# Tuning a nanobody against a bacterial DUF1651 protein

The starting design was a nanobody modelled against a bacterial DUF1651 domain-containing protein, with its binding loops (CDRs) gathered around a target helix and the neighbouring strands.

Target sequence: MPSKDRATHDPPEKPGGEGWLANADQQKLVQFKPDSATAHAQWVAVRTYRWVPPRPPEPMTRRRMLRHNAIEAWETMIKTGWVRCRPPVR

Starting nanobody: EVQLVESGGGVVQPGGSLRLSCAASGFTLSDYIMYWYRQAAGIERELIATITMKGIIDYVDSVKGRFTISRDNSENTMYLQMNSLRAEDTGLYYCARFNALLLEVDYWGQGTLVTVSS

Computed backbone of the complex, before any changes:
């Protein structure tokens, strides 16, 4: 569950699976960004960063996830302490 | 202890069918996004099918219409029904558990071999 830094949240622009999540305890930031679609699938680019504010985020990994997988991963992350945040690199 | 055990692989002629099973222990299948992957010799593992915690199913283009993923929550077992098998479906088939906190697979089964040959 998101717990304590509500000042850094924006409301979701869309259902979960798009935007930025941060976990300060793990020093991580993750971006979920819609990517290309194929005949049978919508893909979401998922980028993980190491992030200890106020330093800029440092890239760690990139992967693609099917959209429904990304939505459910997002929901699980929220339930376990990740919080929505504004884009930190803009 | 988390374990995933695949079974049901074998040798089959083109156009044939096989049903793979993935028996899970140490966790409840429906609490995780679950995958089927396959790996042909000399090629990286490729995702072929997924079932989400909510039961939403997706397939990659190469297997859509021929393969069916399902799960039986009372048996804690996931299945892959493979119909209209082709030579290019030959490979080692793995079930995998996705860890949303790591954004990666955290457990793989040992794999079950499927060989499609005349």
């Amino acid at each position: 569950m998101p717990s304590k830094d509500r000042a850094t949240h924006d409301p979701p622009e869309k259902p979960g699976g798009e935007g930025w999540l941060a976990n300060a305890d793990q020093q991580k930031l993750v971006q979920f960004k819609p990517d290309s679609a194929t005949a049978h699938a919508q893909w979401v680019a998922v980028r993980t960063y190491r992030w200890v504010p106020p330093r800029p985020p440092e890239p760690m990994t990139r992967r693609r996830m099917l959209r429904h997988n990304a939505i459910e991963a997002w929901e699980t992350m929220i339930k376990t302490g990740w919080v929505r945040c504004r884009p930190p690199v803009r | 202890e988390v374990q995933l055990v695949e079974s049901g692989g074998g040798v089959v002629q083109p156009g044939g069918s096989l049903r793979l099973s993935c028996a899970a222990s140490g966790f409840t299948l429906s609490d995780y996004i679950m995958y089927w992957y396959r790996q042909a010799a000399g090629i990286e593992r490729e995702l072929i099918a997924t079932i989400t915690m909510k039961g939403i199913i997706d397939y990659v283009d190469s297997v859509k219409g021929r393969f069916t993923i399902s799960r039986d929550n009372s048996e804690n077992t996931m299945y892959l029904q493979m119909n209209s098998l082709r030579a290019e479906d030959t490979g080692l088939y793995y079930c995998a558990r996705f860890n949303a906190l790591l954004l990666e697979v955290d457990y793989w089964g040992q794999g079950t071999l499927v060989t499609v040959s005349s």

Residues are numbered sequentially along each chain, without an antibody numbering scheme. All structures and binding effects here were computed, and none was measured.

The binder's Ile33, Tyr35, Thr50 and Thr52 surrounded target Asn69. In CDR2, Thr52, Met53 and Lys54 hydrogen-bonded to target Glu72, and Lys54 formed a salt bridge with target Glu75. CDR3 supplied nonpolar contacts through Phe98, Ala100, Leu101 and Leu103.

Each mutant was built from and compared with the best design so far, called the reference.

## Tyr35Thr, Thr52Asn and Leu103Ile

This mutant ranked far lower than the starting design. Leu103 had rested against target Val30 and Met77, and isoleucine branches closer to the backbone, which may fit there less well. With no reliable pose and two other mutations, the cause remained open.

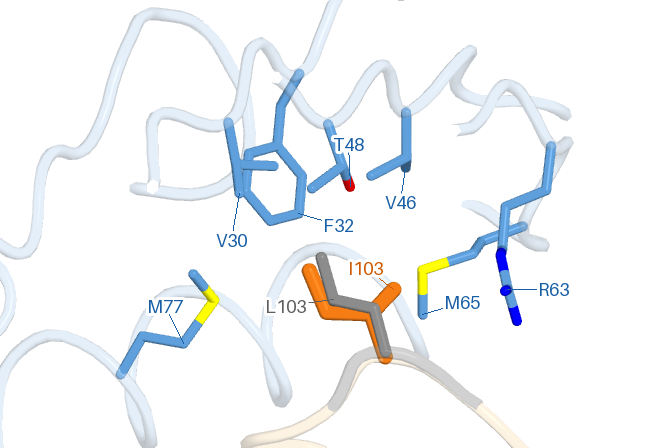
Leu103Ile near target Val30 and Met77, with the old side chain gray, the new one orange and target residues blue. These views use one predicted model apiece and draw its polar contacts as dashes; the discussion ignores those that don't recur across predictions.

## Thr52Ser, Phe98Leu and Leu103Gly

Binding was predicted to weaken sharply, and no dependable complex emerged. Phe98 had lain against target Met65, so shrinking it while deleting the Leu103 side chain plausibly stripped away much of CDR3's hydrophobic contact.

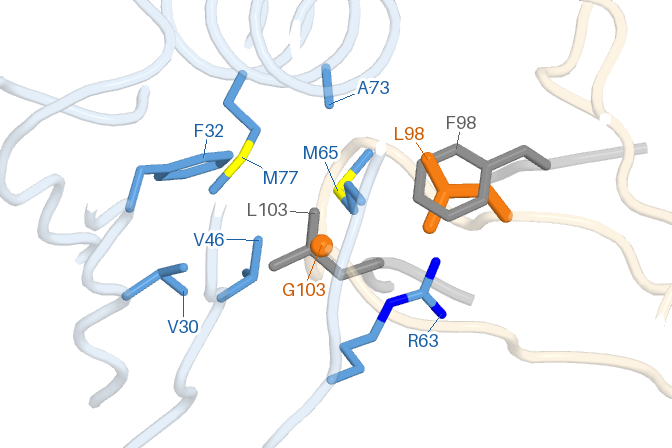
Leu103Gly and Phe98Leu beside target Val30, Met65 and Met77.

## Thr50Arg, Thr52Leu and Leu103Pro

The combination underperformed badly in silico, leaving its placement uncertain. Proline lacks an amide hydrogen, which could disrupt the backbone hydrogen bond from Leu103 to target Arg63. Both threonines also lost hydroxyls suited to target Asn69 and Glu72.

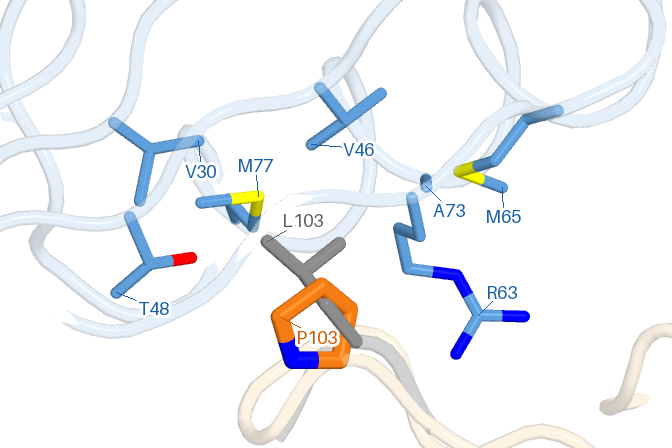
Leu103Pro, laid onto the reference pose, near target Val30, Arg63 and Met77.

## Asp58Gln, Phe98Leu and Leu103Pro

These mutations were predicted to impair binding severely. Asp58 had hydrogen-bonded to target His68, while Phe98 and Leu103 had met the target strand carrying Arg63 and Met65. That strand contact may have suffered, though the model was too uncertain to show it.

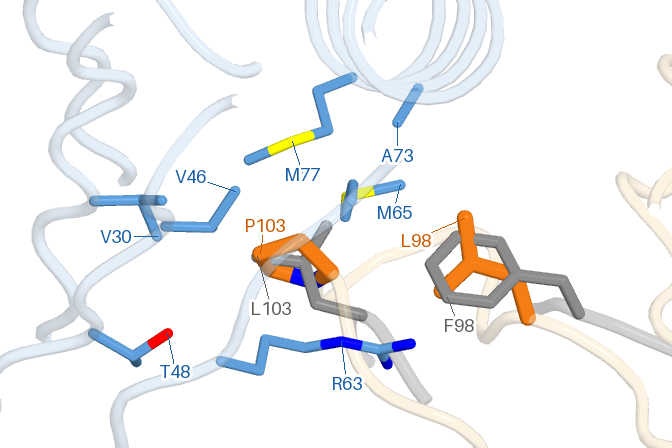
Leu103Pro and Phe98Leu with target Arg63 and Met65.

## Leu29Ile, Ile33Gly and Met53Lys

The mutant ranked far lower and could not be placed reliably. Leu29 had made no steady contact, but Ile33 had touched target Asn69, and Met53 target Glu72. Glycine may have left a gap over the helix.

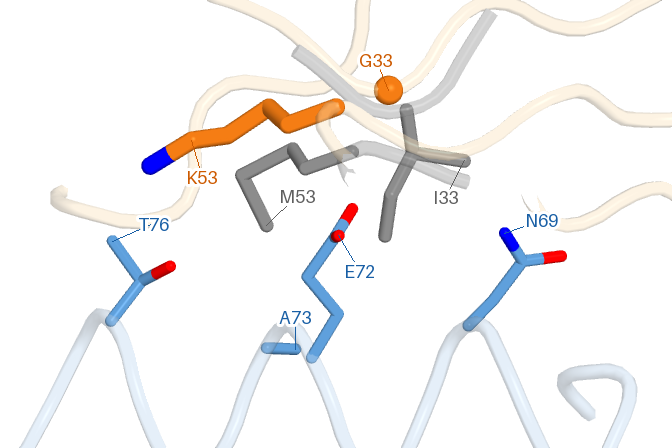
Met53Lys and Ile33Gly near target Asn69 and Glu72.

## Met53Phe, Ile57Pro and Glu104Asp

Much weaker binding was predicted, without a trustworthy pose. A rigid ring replaced the flexible methionine beside target Glu72. Ile57 had no steady partner and Glu104 only grazed target Arg63, although proline could have acted indirectly by distorting CDR2.

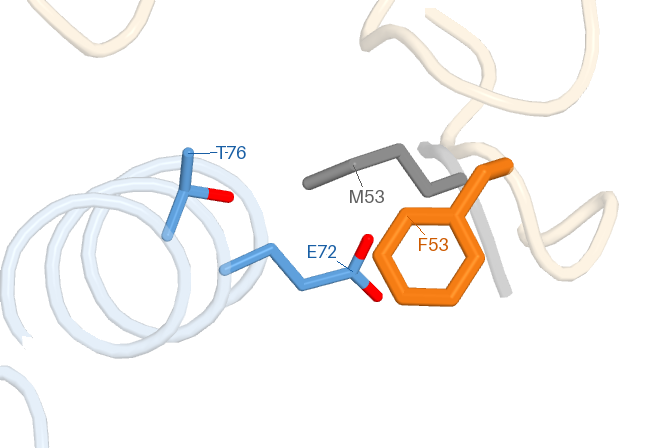
Met53Phe, overlaid on the reference pose, beside target Glu72 and Thr76.

## Ile33His, Asp58Lys and Ala100Ile

This set underperformed by a wide margin in silico. Ala100 had sat against target Ala73 and Thr76, where isoleucine may be too bulky. The new contacts were unresolved, so the histidine or the charge reversal could equally have been responsible.

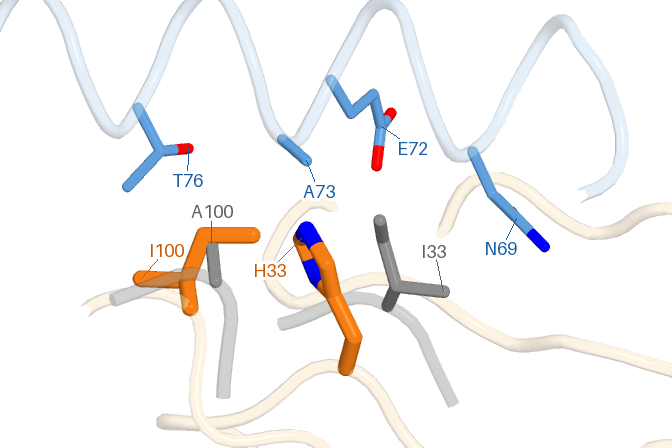
Ala100Ile and Ile33His with target Asn69, Ala73 and Thr76.

## Thr52Ser, Lys54Arg and Asp58Val

Together these were predicted to weaken binding greatly. Serine kept a hydroxyl and arginine a positive charge, the chemistry that had engaged target Glu72 and Glu75, whereas valine could not reproduce the hydrogen bond to target His68. No credible pose was available to explain so large a drop.

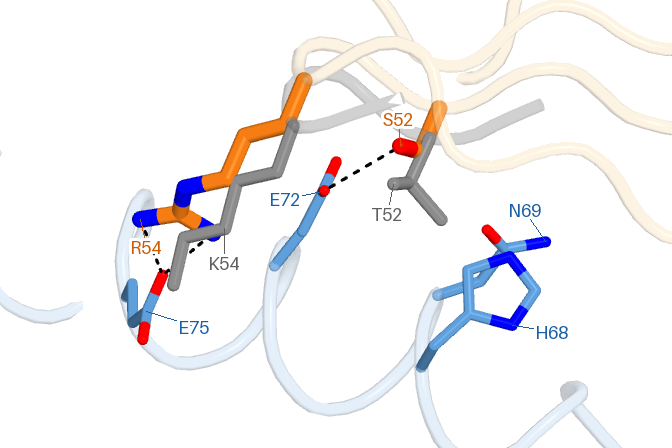
Thr52Ser and Lys54Arg near target Glu72 and Glu75.

## Tyr35Leu, Tyr59Phe and Phe98Arg

The design ranked far lower, with no settled binding geometry. Tyr35 lost the hydroxyl suited to target Asn69, while Tyr59 had no steady contact to lose. Charged arginine was probably a poor substitute for a ring against target Met65.

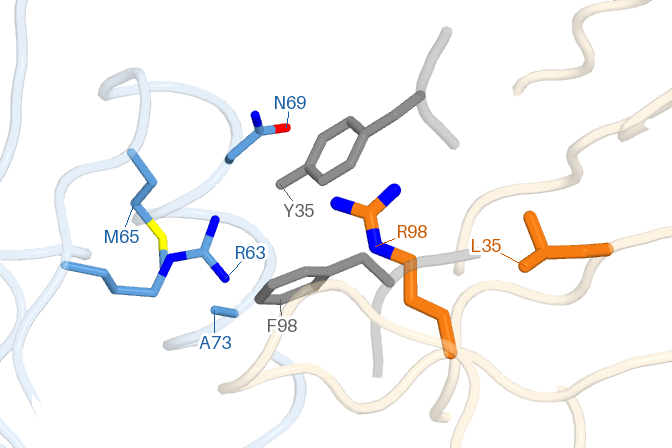
Phe98Arg and Tyr35Leu beside target Arg63, Met65 and Asn69.

## Lys54Arg, Leu101Ala and Leu102Phe

This mutant was predicted to bind more tightly than the starting design. Where lysine had formed a salt bridge only with target Glu75, Arg54 paired with both Glu72 and Glu75, a job that suits its broad guanidinium group.

Ala101 kept the contact with target Thr80 and added backbone hydrogen bonds to target Gln26 and Trp82. Phe102 leaned on that same Gln26, where leucine had made no steady contact, and the binder's Ile33 now reached target Ala73. No mutation could be credited alone, and all three were carried into the new reference.

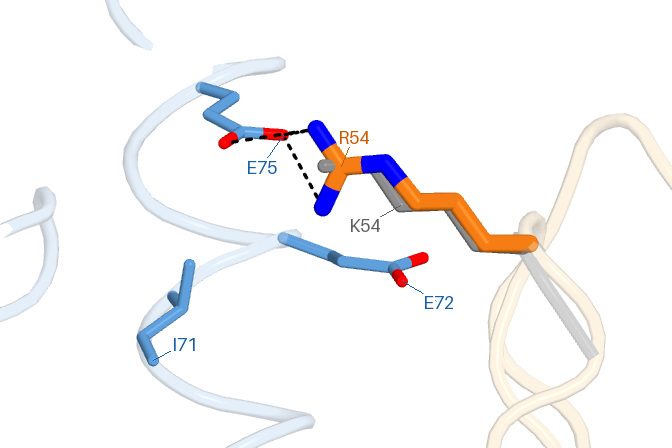
Lys54Arg with target Glu72 and Glu75.

## Tyr35Thr, Thr50Leu and Leu103Tyr

Against the updated reference, this mutant underperformed heavily in silico and lacked a reliable pose. Tyr35 had only brushed the target by now. Leucine could not replace Thr50's hydrogen bond to target Asn69, and tyrosine may have crowded Leu103's site among target Val30, Val46 and Met77.

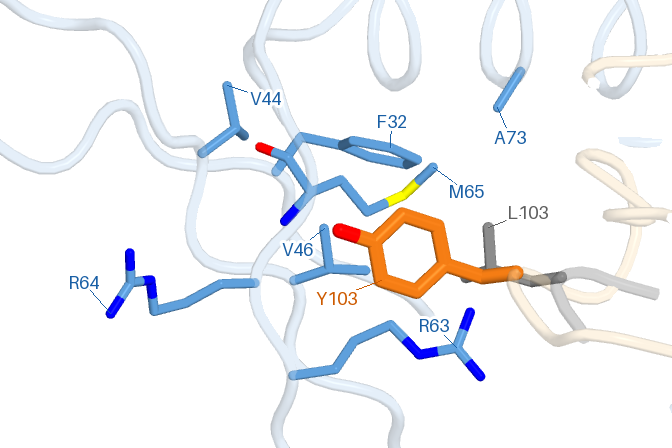
Leu103Tyr, placed on the reference pose, near target Phe32, Val46 and Arg63.

## Ile33Tyr, Tyr59Arg and Phe98Asn

The mutations were predicted to impair binding greatly, and the new interface was uncertain. Ile33 had nestled against target Asn69, Glu72 and Ala73, perhaps too snugly for tyrosine. Asn98 gave up the aromatic surface facing target Met65, while Tyr59 had merely skimmed target Gln42.

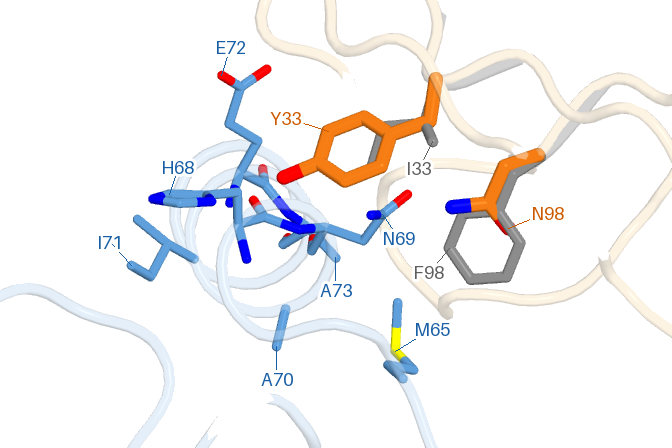
Ile33Tyr and Phe98Asn, laid onto the reference pose, with target Met65, Asn69 and Ala73.

## Tyr35Ser, Asp58Gly and Ala101His

This combination outperformed the reference in silico. His101 retained the backbone bonds to target Gln26 and Trp82 and added side-chain hydrogen bonds to target Gln26 and Thr80. Its ring can both donate and accept such bonds, which seems to suit this polar patch.

Ser35, like the tyrosine before it, made only marginal contact, and Gly58 gave up most of aspartate's contact with target Leu66. Meanwhile, the binder's framework Asp61 gained hydrogen bonds to target Thr38 and the backbone of target Ala39 and His40. The smaller side chains may have let the framework settle closer, though their effects were not isolated. All three mutations joined the reference.

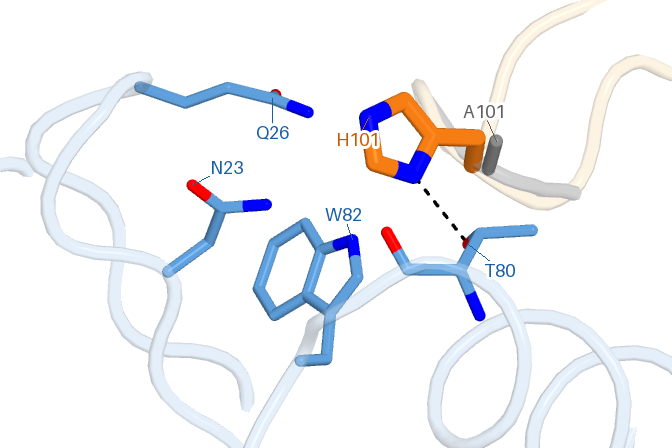
Ala101His among target Gln26, Thr80 and Trp82.

## Thr52Ser, Met53Leu and Tyr59His

The mutant was predicted to bind more weakly. Ser52 and the Leu53 backbone still hydrogen-bonded to target Glu72, but their predecessors' close packing around target His68, Asn69 and Glu72 was gone. His59 remained peripheral, and the binder's Ile33, Leu47 and Thr50 also lost contacts. Keeping the hydrogen bonds apparently could not offset a looser fit.

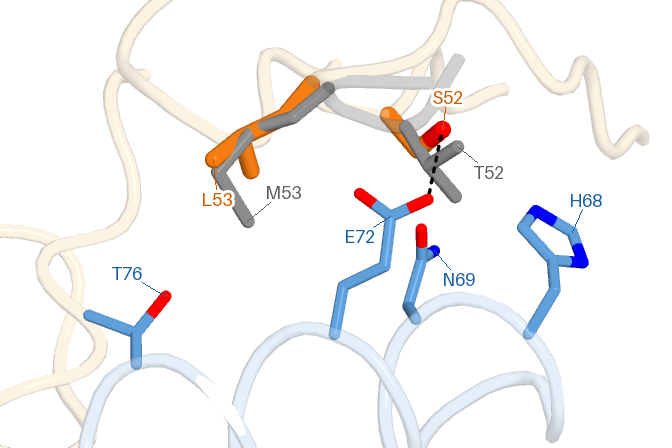
Thr52Ser and Met53Leu near target His68, Asn69 and Glu72.

## Thr50Ser, Ile56Thr and His101Asn

Predicted binding was essentially unchanged, so the reference stayed. Ser50 kept the hydrogen bond to target Asn69 with less packing, and Thr56 still touched target His68. Asn101 preserved the backbone bonds, while its side chain bonded to target Thr80 and Trp82. Elsewhere, the binder's Asp61 lost its hydrogen bonds and Tyr59 gained a backbone bond to target Gln42, so gains and losses may have cancelled.

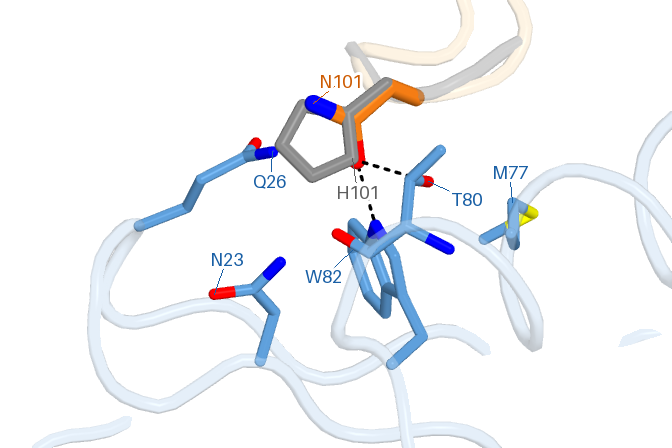
His101Asn with target Gln26, Thr80 and Trp82.

## Thr50Asp, Thr52Phe and Tyr59Phe

This mutant ranked far lower and yielded no convincing complex. Both threonines had fitted closely against target Asn69, whereas Tyr59 had made only glancing contacts. A negative charge and a large ring were probably hard to accommodate against a helix bearing glutamates.

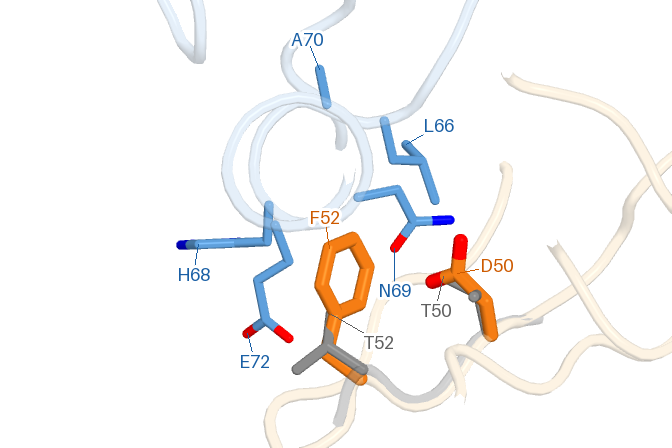
Thr52Phe and Thr50Asp, overlaid on the reference pose, beside target His68, Asn69 and Glu72.

## Met53Arg, Arg54Lys and His101Glu

These mutations were predicted to weaken binding substantially. Arg53 gained a salt bridge to target Glu72 and a hydrogen bond to target Thr76, but Lys54 lost its position's salt bridge to that glutamate. Glu101 kept the backbone bonds without histidine's side-chain bonds, and the binder's Ile33 and Asp61 lost contacts too. The scattered losses seemingly outweighed the local gain.

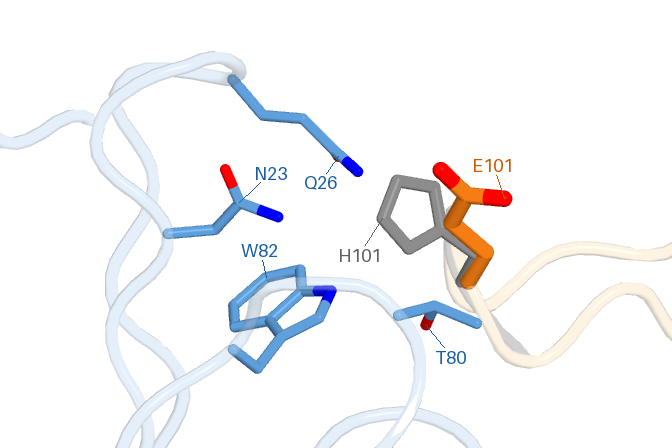
His101Glu near target Gln26, Thr80 and Trp82.

## The final design

The best design carried Tyr35Ser, Lys54Arg, Asp58Gly, Leu101His (by way of alanine) and Leu102Phe. It ranked far higher than the start, with a confidently predicted interface.

Final nanobody: EVQLVESGGGVVQPGGSLRLSCAASGFTLSDYIMSWYRQAAGIERELIATITMRGIIGYVDSVKGRFTISRDNSENTMYLQMNSLRAEDTGLYYCARFNAHFLEVDYWGQGTLVTVSS

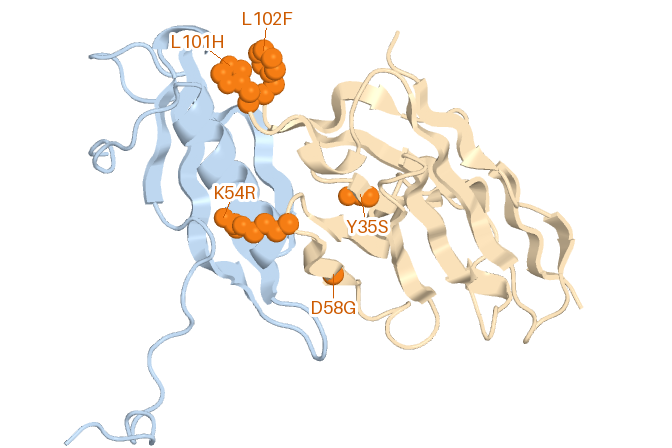
The final complex, with the target pale blue, the binder pale orange and side chains that differ from the start as orange spheres.

## What this target wants from a binder

Along the target helix, the predictions favored a close fit from binder Ile33 and small hydroxyl-bearing residues at 50 and 52, preferably threonine at 52. They also favored arginine at 54, spanning target Glu72 and Glu75.

In CDR3, the preferred designs kept nonpolar Phe98 against target Met65, small Ala100 against the helix, and Leu103 against target Val30 and Met77. Histidine or asparagine at 101 supplied hydrogen bonds around target Gln26, Thr80 and Trp82, with Phe102 alongside. Framework Asp61 added polar contacts to a target loop, and binder positions 35 and 58 tolerated very small residues.

Every mutant that replaced binder Ile33, Thr52, Met53, Phe98 or Leu103 ranked lower, as did those adding loop prolines or glutamate at 101. The predictions argue against those changes, with the caution that each was tested only in combination.